Editing a minibinder against an IS110 family transposase

The binder covers a surface of a bacterial IS110 family transposase made mostly of helices and loops. Leucine, valine and aromatic side chains line the helices, and arginines are scattered across the site. The binder is a 73-residue miniprotein that meets this surface with two helices. Every structure and every effect on binding described here comes from a prediction model, and none has been measured.

Target sequence: MERYIGLDAHATSCTFAVLSERGRRLDSAVVETNGHALVKFLRGVPGDKHLCLEEGTQSAWLYEVLQGHVRELVVTHAYERKRGPKDDQRDAFHLANSLRLGAVSPVYKDRGQLSELRAHADVYAKLVTDVVRA

Starting binder sequence: NLEEAAKELEEALEKFAELANEFAKAINEAKDNGDEEAEKKAYKLYDEAVDAELEAMDKLDKVFDEIEKEAEQ

The predicted pose of the binder on its target:
Amino acid sequence: MERYIGLDAHATSCTFAVLSERGRRLDSAVVETNGHALVKFLRGVPGDKHLCLEEGTQSAWLYEVLQGHVRELVVTHAYERKRGPKDDQRDAFHLANSLRLGAVSPVYKDRGQLSELRAHADVYAKLVTDVVRA
Amino acid sequence: NLEEAAKELEEALEKFAELANEFAKAINEAKDNGDEEAEKKAYKLYDEAVDAELEAMDKLDKVFDEIEKEAEQ
């Protein structure tokens, strides 16, 4: 079974979000920003794990620590300004979902968030046609 | 039932599309004008679109559940 995981990382804490292959929101957790705690969380997630995190000051370190614990790790470009704690869950779920839909970019694109949302919308339109009208 | 769940999904995806379109207009205008304050406001629309998308995903999950229920009958 596939699991899509987003990691919204900050200096002292990280927020994980876990989606099923169908996009069901399965779990969310705040974890201390240290390798042991992060690996412990990932080891508790069953199945083939696909992890997405944003490029930033810690992304190289996180990649090295976490890559061996997941099937796939993608570092995407960070366009967004910092948000407060109540937005961390949304941001983590959005990262997981963008990876799940194949809409991640490791490099800067002008208006990349617009192309991202358009890619998401295209996937949903296709799904609705296949699932609801079939 | 499946018909009601599908209607809720369609409405939720329409809301997502509307917010995504509002974001598109706002961000394109802000960047074309070099207006940083308008750009920041546009990213609030992006956040709203993401929230609407996550809610639409919940509705899609209900549609899958209804399909499974009908298969059990």

Each step edits the parent sequence, meaning the best binder found up to that point, and is judged against it.

1. Asp32, on the binder's first helix, forms a salt bridge with the target's Arg111. What happens with Asp32Gln? Result: The edit is expected to hurt badly, and the parent sequence stays. The model can no longer place the binder with confidence. Glutamine can form hydrogen bonds but has no charge, which suggests that the attraction between carboxylate and arginine matters here.

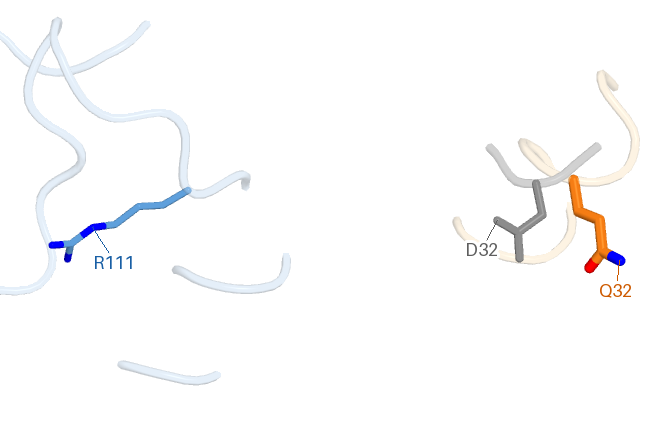
Asp32Gln near the target's Arg111, with the old side chain in gray, the new one in orange and target residues in blue. Only one of the repeated predictions is pictured each time, with dashes for its possible hydrogen bonds; the discussion ignores those that don't recur across predictions.

2. Ile27, also on the first helix, only grazes the target's Leu114. How does Ile27Leu compare? Result: This edit is expected to help, and it joins the parent sequence. Leu27 rests against both Leu114 and Arg111 of the target. The binder's Ala20 gains contact with Leu117, while its Asn28 keeps a hydrogen bond to Arg111 but lies less snugly against it. Leucine branches farther from the backbone than isoleucine, which probably gives it a better fit at the same size.

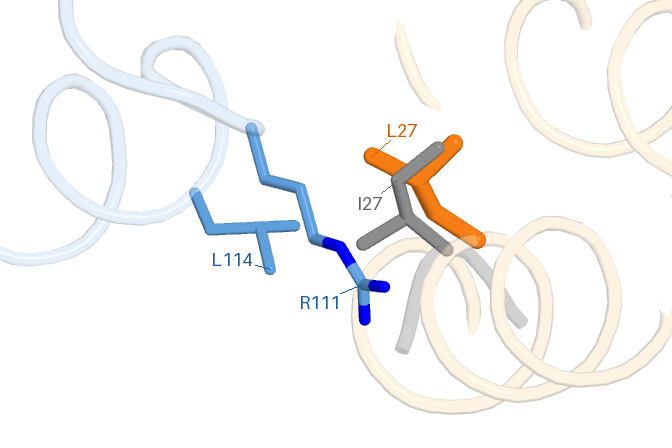
Ile27Leu with the target's Arg111 and Leu114.

3. The binder's Asn28 hydrogen-bonds to the target's Arg111, and Tyr43, on the second helix, lies against the target's Gln113. What do Asn28Asp and Tyr43Ile do together? Result: The pair is expected to hurt severely and is dropped. Asp28 forms a salt bridge with Arg111, and Ile43 meets the target's Arg81 instead of Gln113. However, the binder's Lys31 and Asp32 lose their hold on Arg111. The new salt bridge may simply displace the old one, though neither edit can be blamed separately.

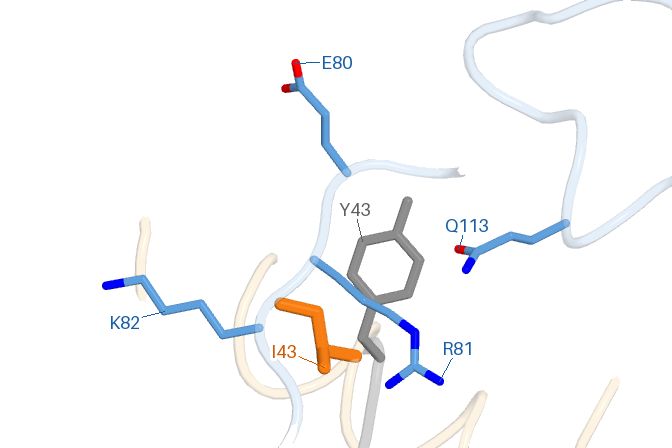
Tyr43Ile with the target's Glu80, Arg81, Lys82 and Gln113.

4. Val50, on the second helix, sits against the target's Arg90 and His94. What is the effect of Val50Leu? Result: Predicted binding is essentially unchanged, so valine stays. Leu50 touches the same residues. Elsewhere, the binder's Glu10 and Leu13 reach the target's Val128, while its Met57 and Asp61 lose some packing near Gly23 and Arg24. The site seems to accept either aliphatic side chain.

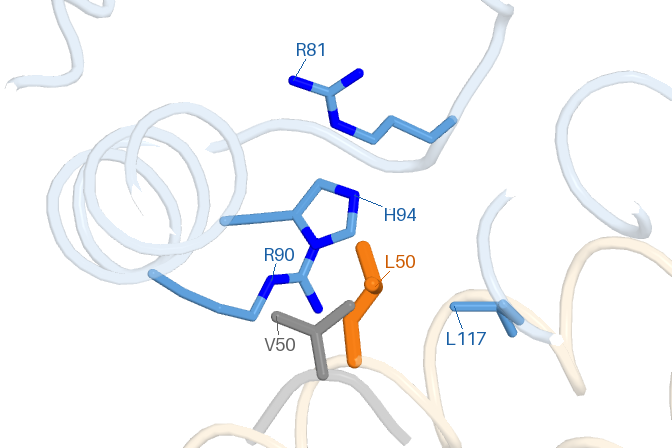
Val50Leu with the target's Arg81, Arg90, His94 and Leu117.

5. Leu9, early in the first helix, makes only glancing contact with the target's Val128 and Val132. How does Leu9Phe fare? Result: The change is expected to help and is carried forward. Phe9 settles against Val128. The larger nonpolar ring likely spans a gap that leucine leaves open, covering more of this hydrophobic patch.

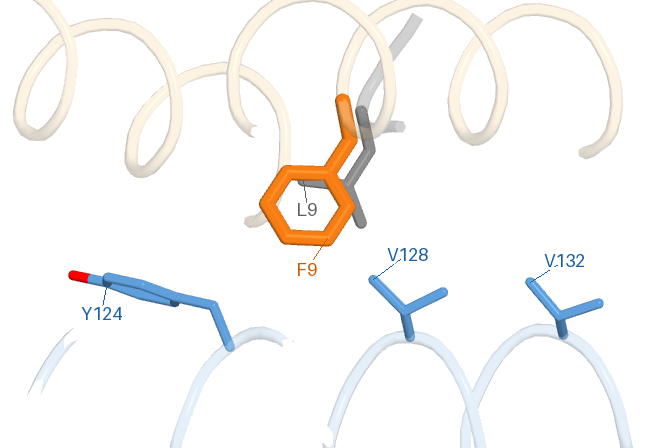
Leu9Phe with the target's Tyr124, Val128 and Val132.

6. On the first helix, Ala20 touches the target's Leu117, and on the second, Val50 still meets its Arg90 and His94. What follows from combining Ala20Thr with Val50Leu? Result: Together they are expected to help, and both enter the parent sequence. Each position keeps its partners. The binder's Lys40 gains contact with the target's Arg83, and its Leu54 with Arg25, while Phe23, Tyr46 and Met57 give up some contacts. Threonine may fill the space beside Leu117 better than alanine does. Val50Leu alone made little difference in step 4, but that parent lacked Phe9, so the gain cannot be assigned firmly to Thr20.

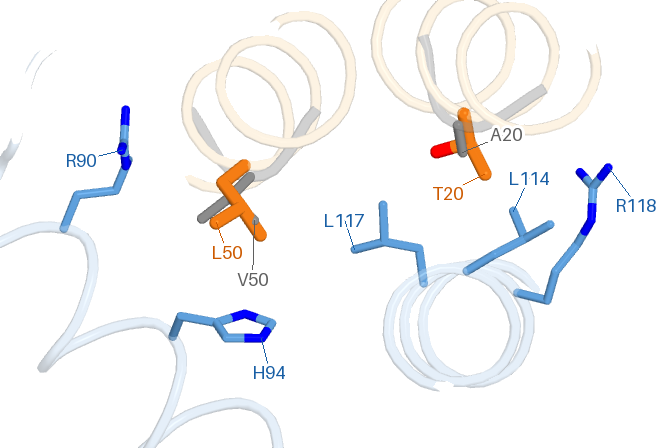
Ala20Thr and Val50Leu with the target's Arg90, His94, Leu114, Leu117 and Arg118.

7. In the current parent sequence, Asp32 still pairs with the target's Arg111. What does Asp32Arg do? Result: It is expected to hurt greatly and is set aside. No reliable binding arrangement emerges. A positive side chain would repel Arg111, but neutral glutamine also fares badly, so the simplest explanation for both is the missing negative charge.

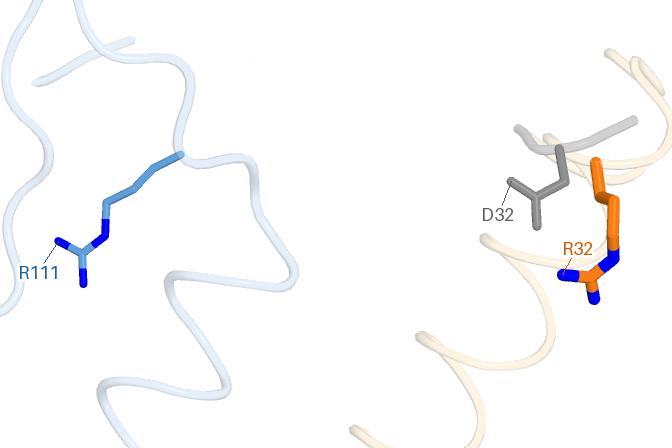
Asp32Arg near the target's Arg111.

8. The binder's Phe9 now lies against both Val128 and Val132 of the target. How does the design respond to Phe9Tyr? Result: This edit is expected to hurt a great deal, and phenylalanine remains. The binder adopts a different placement, in which Tyr9 has no consistent contact with the target. Valine side chains offer no hydrogen-bond partner for the added hydroxyl, which may explain why this patch suits leucine and phenylalanine better.

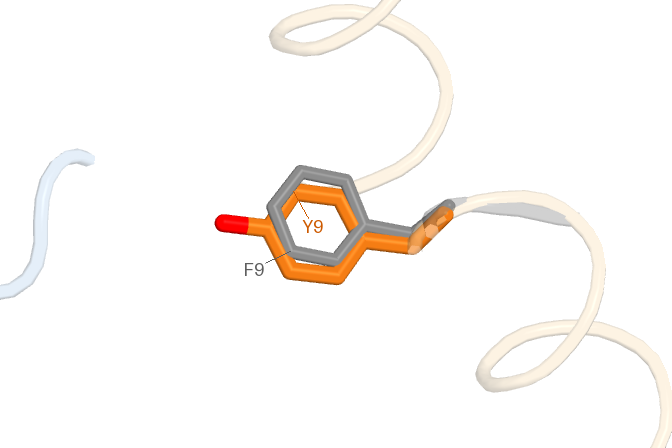
Phe9Tyr, with the parent binder superimposed on the variant's pose and no target residue near enough to draw.

9. On the first helix, Phe16 nestles among the target's Leu117, His120, Ala121 and Tyr124, and Asn28 hydrogen-bonds to its Arg111. What comes of Phe16Met with Asn28Gly? Result: The combination is expected to hurt heavily, and neither edit is kept. Met16 retains only Tyr124, and Gly28 makes no lasting contact. The binder's Leu27, Lys31 and Asp32 all let go of Arg111, despite some new contacts elsewhere. Methionine lacks the ring's broad face, and glycine both removes a polar group and tends to destabilize helices, so either edit could be responsible.

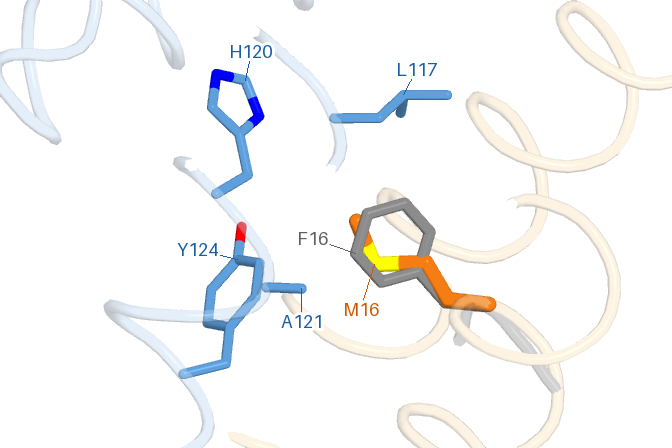
Phe16Met with the target's Leu117, His120, Ala121 and Tyr124.

10. Phe64, late in the second helix, leans on the target's Arg22. What is the outcome of Phe64His? Result: The swap is expected to hurt sharply and is discarded. The model finds no dependable way to dock the variant. Histidine is smaller and more polar, and it may be a poorer surface for the arginine side chain to lie against.

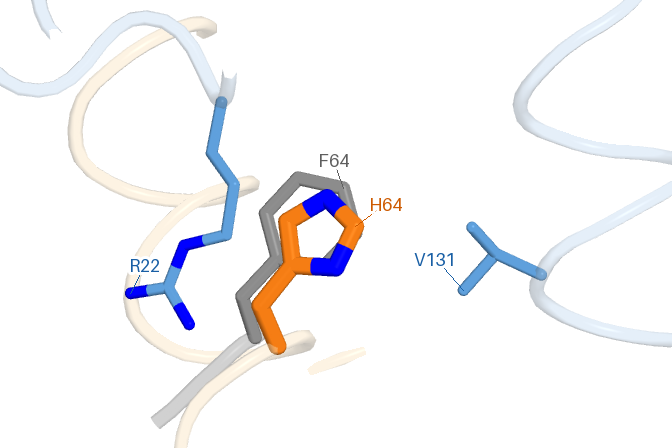
Phe64His near the target's Arg22 and Val131.

11. Asp58, on the second helix, makes a salt bridge with the target's Arg25. What does Asp58Arg bring? Result: Here the edit is expected to hurt substantially, so aspartate stays. Arg58 hardly reaches Arg25, and the binder's Lys40 loses contact with the target's Arg83. Replacing an attractive charge pair with like charges is the probable cause.

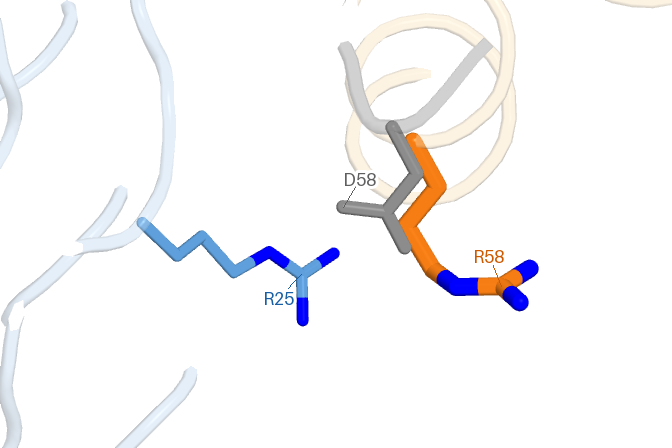
Asp58Arg with the target's Arg25.

12. Phe23, on the first helix, covers the target's Leu114 and Leu117. How does Phe23Met perform? Result: It is expected to hurt markedly and is not adopted. Met23 keeps Leu114 but loses Leu117. The binder's Leu27 picks up Leu114, yet its Lys31 and Asp32 part from Arg111, and its Lys40 from Arg83. A rigid ring spanning both leucines may help hold this end of the helix in position, which a flexible methionine does less well.

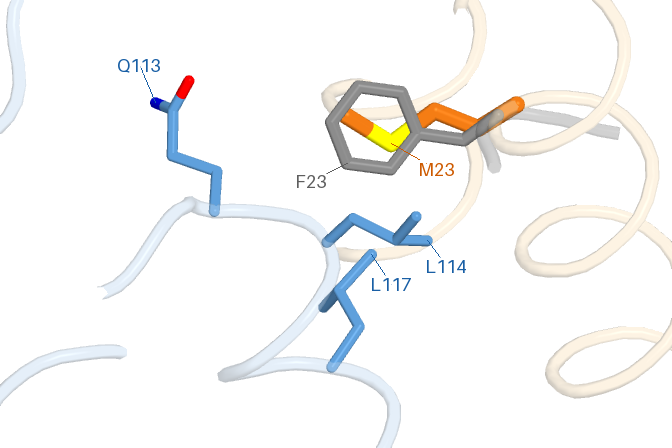
Phe23Met with the target's Gln113, Leu114 and Leu117.

13. Asn21, on the first helix, hydrogen-bonds to the target's Arg118. Asn21Gln keeps the amide and adds a methylene group, with what effect? Result: The edit is expected to hurt strongly, leaving the parent sequence as it is. Gln21 merely brushes Arg118, and the binder's Leu27, Asn28 and Lys31 lose their contacts with Arg111. The hydrogen bond seems to depend on side-chain length, although the contacts do not show why the disruption spreads so far.

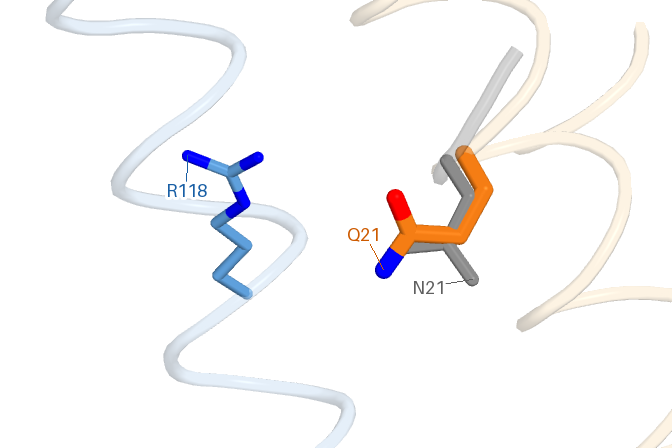
Asn21Gln with the target's Arg118.

14. Glu68, near the end of the second helix, forms a salt bridge with the target's Arg22. What happens with Glu68Lys? Result: This change is expected to hurt badly and is left behind. Lys68 finds no stable partner on the target, probably because Arg22 repels it. Distant contacts also disappear: the binder's Asp32 loses Arg111, its Lys40 loses Arg83, and its Tyr46 loses a hydrogen bond to His94.

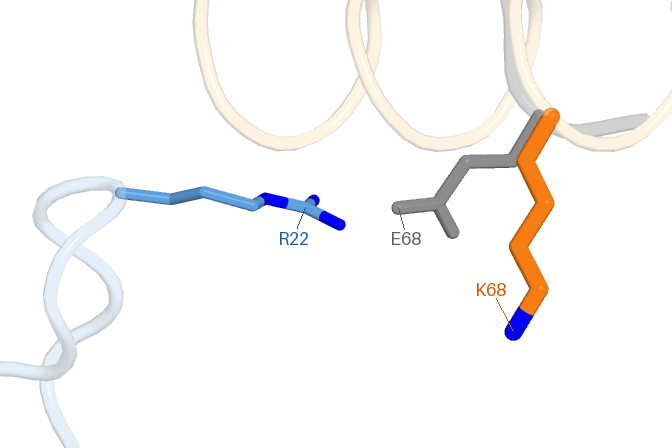
Glu68Lys near the target's Arg22.

15. Lys31, on the first helix, lies along the target's Arg111, and Leu50, on the second, meets its Arg90 and His94. How do Lys31Trp and Leu50His fare as a pair? Result: They are expected to hurt severely, and both are dropped. The predicted complex is too uncertain to yield contacts. Tryptophan may crowd Arg111, or histidine may be too polar for a site that accepts valine and leucine, but this step cannot separate the two.

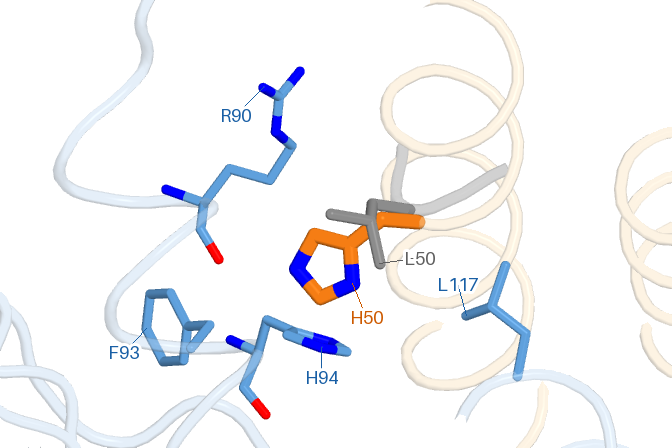
Leu50His with the target's Arg90, Phe93, His94 and Leu117, the variant being superimposed on the parent's pose.

16. The binder's Thr20 rests against the target's Leu117. What does Thr20Gln do? Result: It is expected to hurt, though more moderately than the other unfavorable edits, and threonine is retained. Gln20 touches both Leu117 and Arg118. The binder's Phe23 regains the target's Gln113, while its Lys40 loses Arg83. These contacts do not readily explain the decline, but a long polar side chain may suit the leucine less well than a compact one.

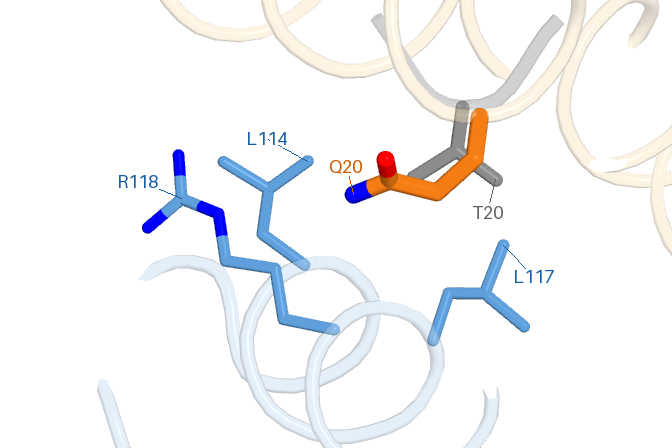
Thr20Gln with the target's Leu114, Leu117 and Arg118.

17. Asp65, on the second helix, forms salt bridges with the target's Arg22 and Arg24. What is the effect of Asp65Ala? Result: The edit is expected to hurt greatly and is not kept. The model cannot settle on a placement for the binder. Alanine suits a helix well, so the likelier problem is the loss of the carboxylate that engages this arginine-rich loop.

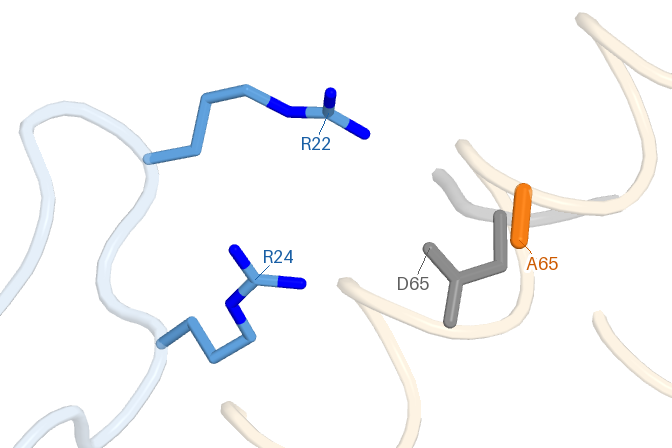
Asp65Ala near the target's Arg22 and Arg24.

The best design overall is the one from step 6, carrying Leu9Phe, Ala20Thr, Ile27Leu and Val50Leu. It is predicted to bind far better than the starting binder, and its modelled interface is a confident one.

Final binder sequence: NLEEAAKEFEEALEKFAELTNEFAKALNEAKDNGDEEAEKKAYKLYDEALDAELEAMDKLDKVFDEIEKEAEQ

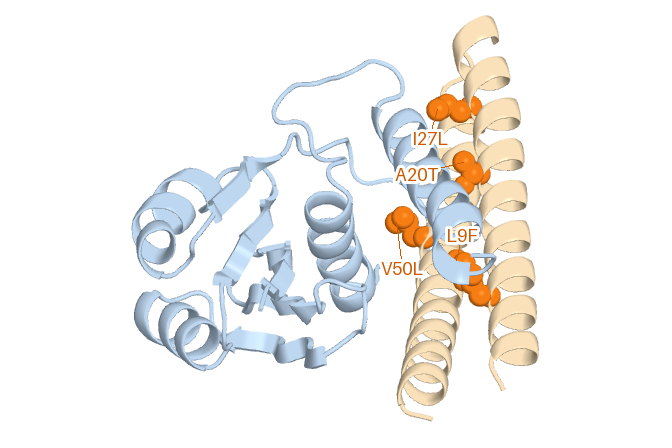
The final complex, with the target in pale blue, the binder in pale orange and the side chains that differ from the start as orange spheres.

The predictions favor a binder that combines close nonpolar packing with acidic side chains facing the target's arginines. On the binder's first helix, they favor phenylalanine at position 9 against Val128 and Val132, phenylalanine at 23 across Leu114 and Leu117, and leucine at 27 beside Arg111. Phe16 lies between Leu117 and Tyr124, though it is edited only as part of a pair. Position 20 appears to prefer a compact residue such as threonine, and position 21 an asparagine for the target's Arg118. On the second helix, position 50 accepts valine or leucine, and position 64 favors phenylalanine against the target's Arg22.

The charge pairs to preserve link the binder's Asp32 to Arg111, Asp58 to Arg25, Asp65 to Arg22 and Arg24, and Glu68 to Arg22. The binder's Asp47, Asp51 and Asp61 also form modelled salt bridges, and its Tyr46 and Glu53 form hydrogen bonds, but no step tests them. The predictions argue against neutralizing or reversing the tested acidic residues, making the rings at 9 and 64 more polar, trading the ring at 23 for methionine, or putting glutamine at 20 or 21. They also suggest judging any new contact by what happens around it, since several unfavorable variants gain a contact while loosening the binder's hold on the target's Arg111.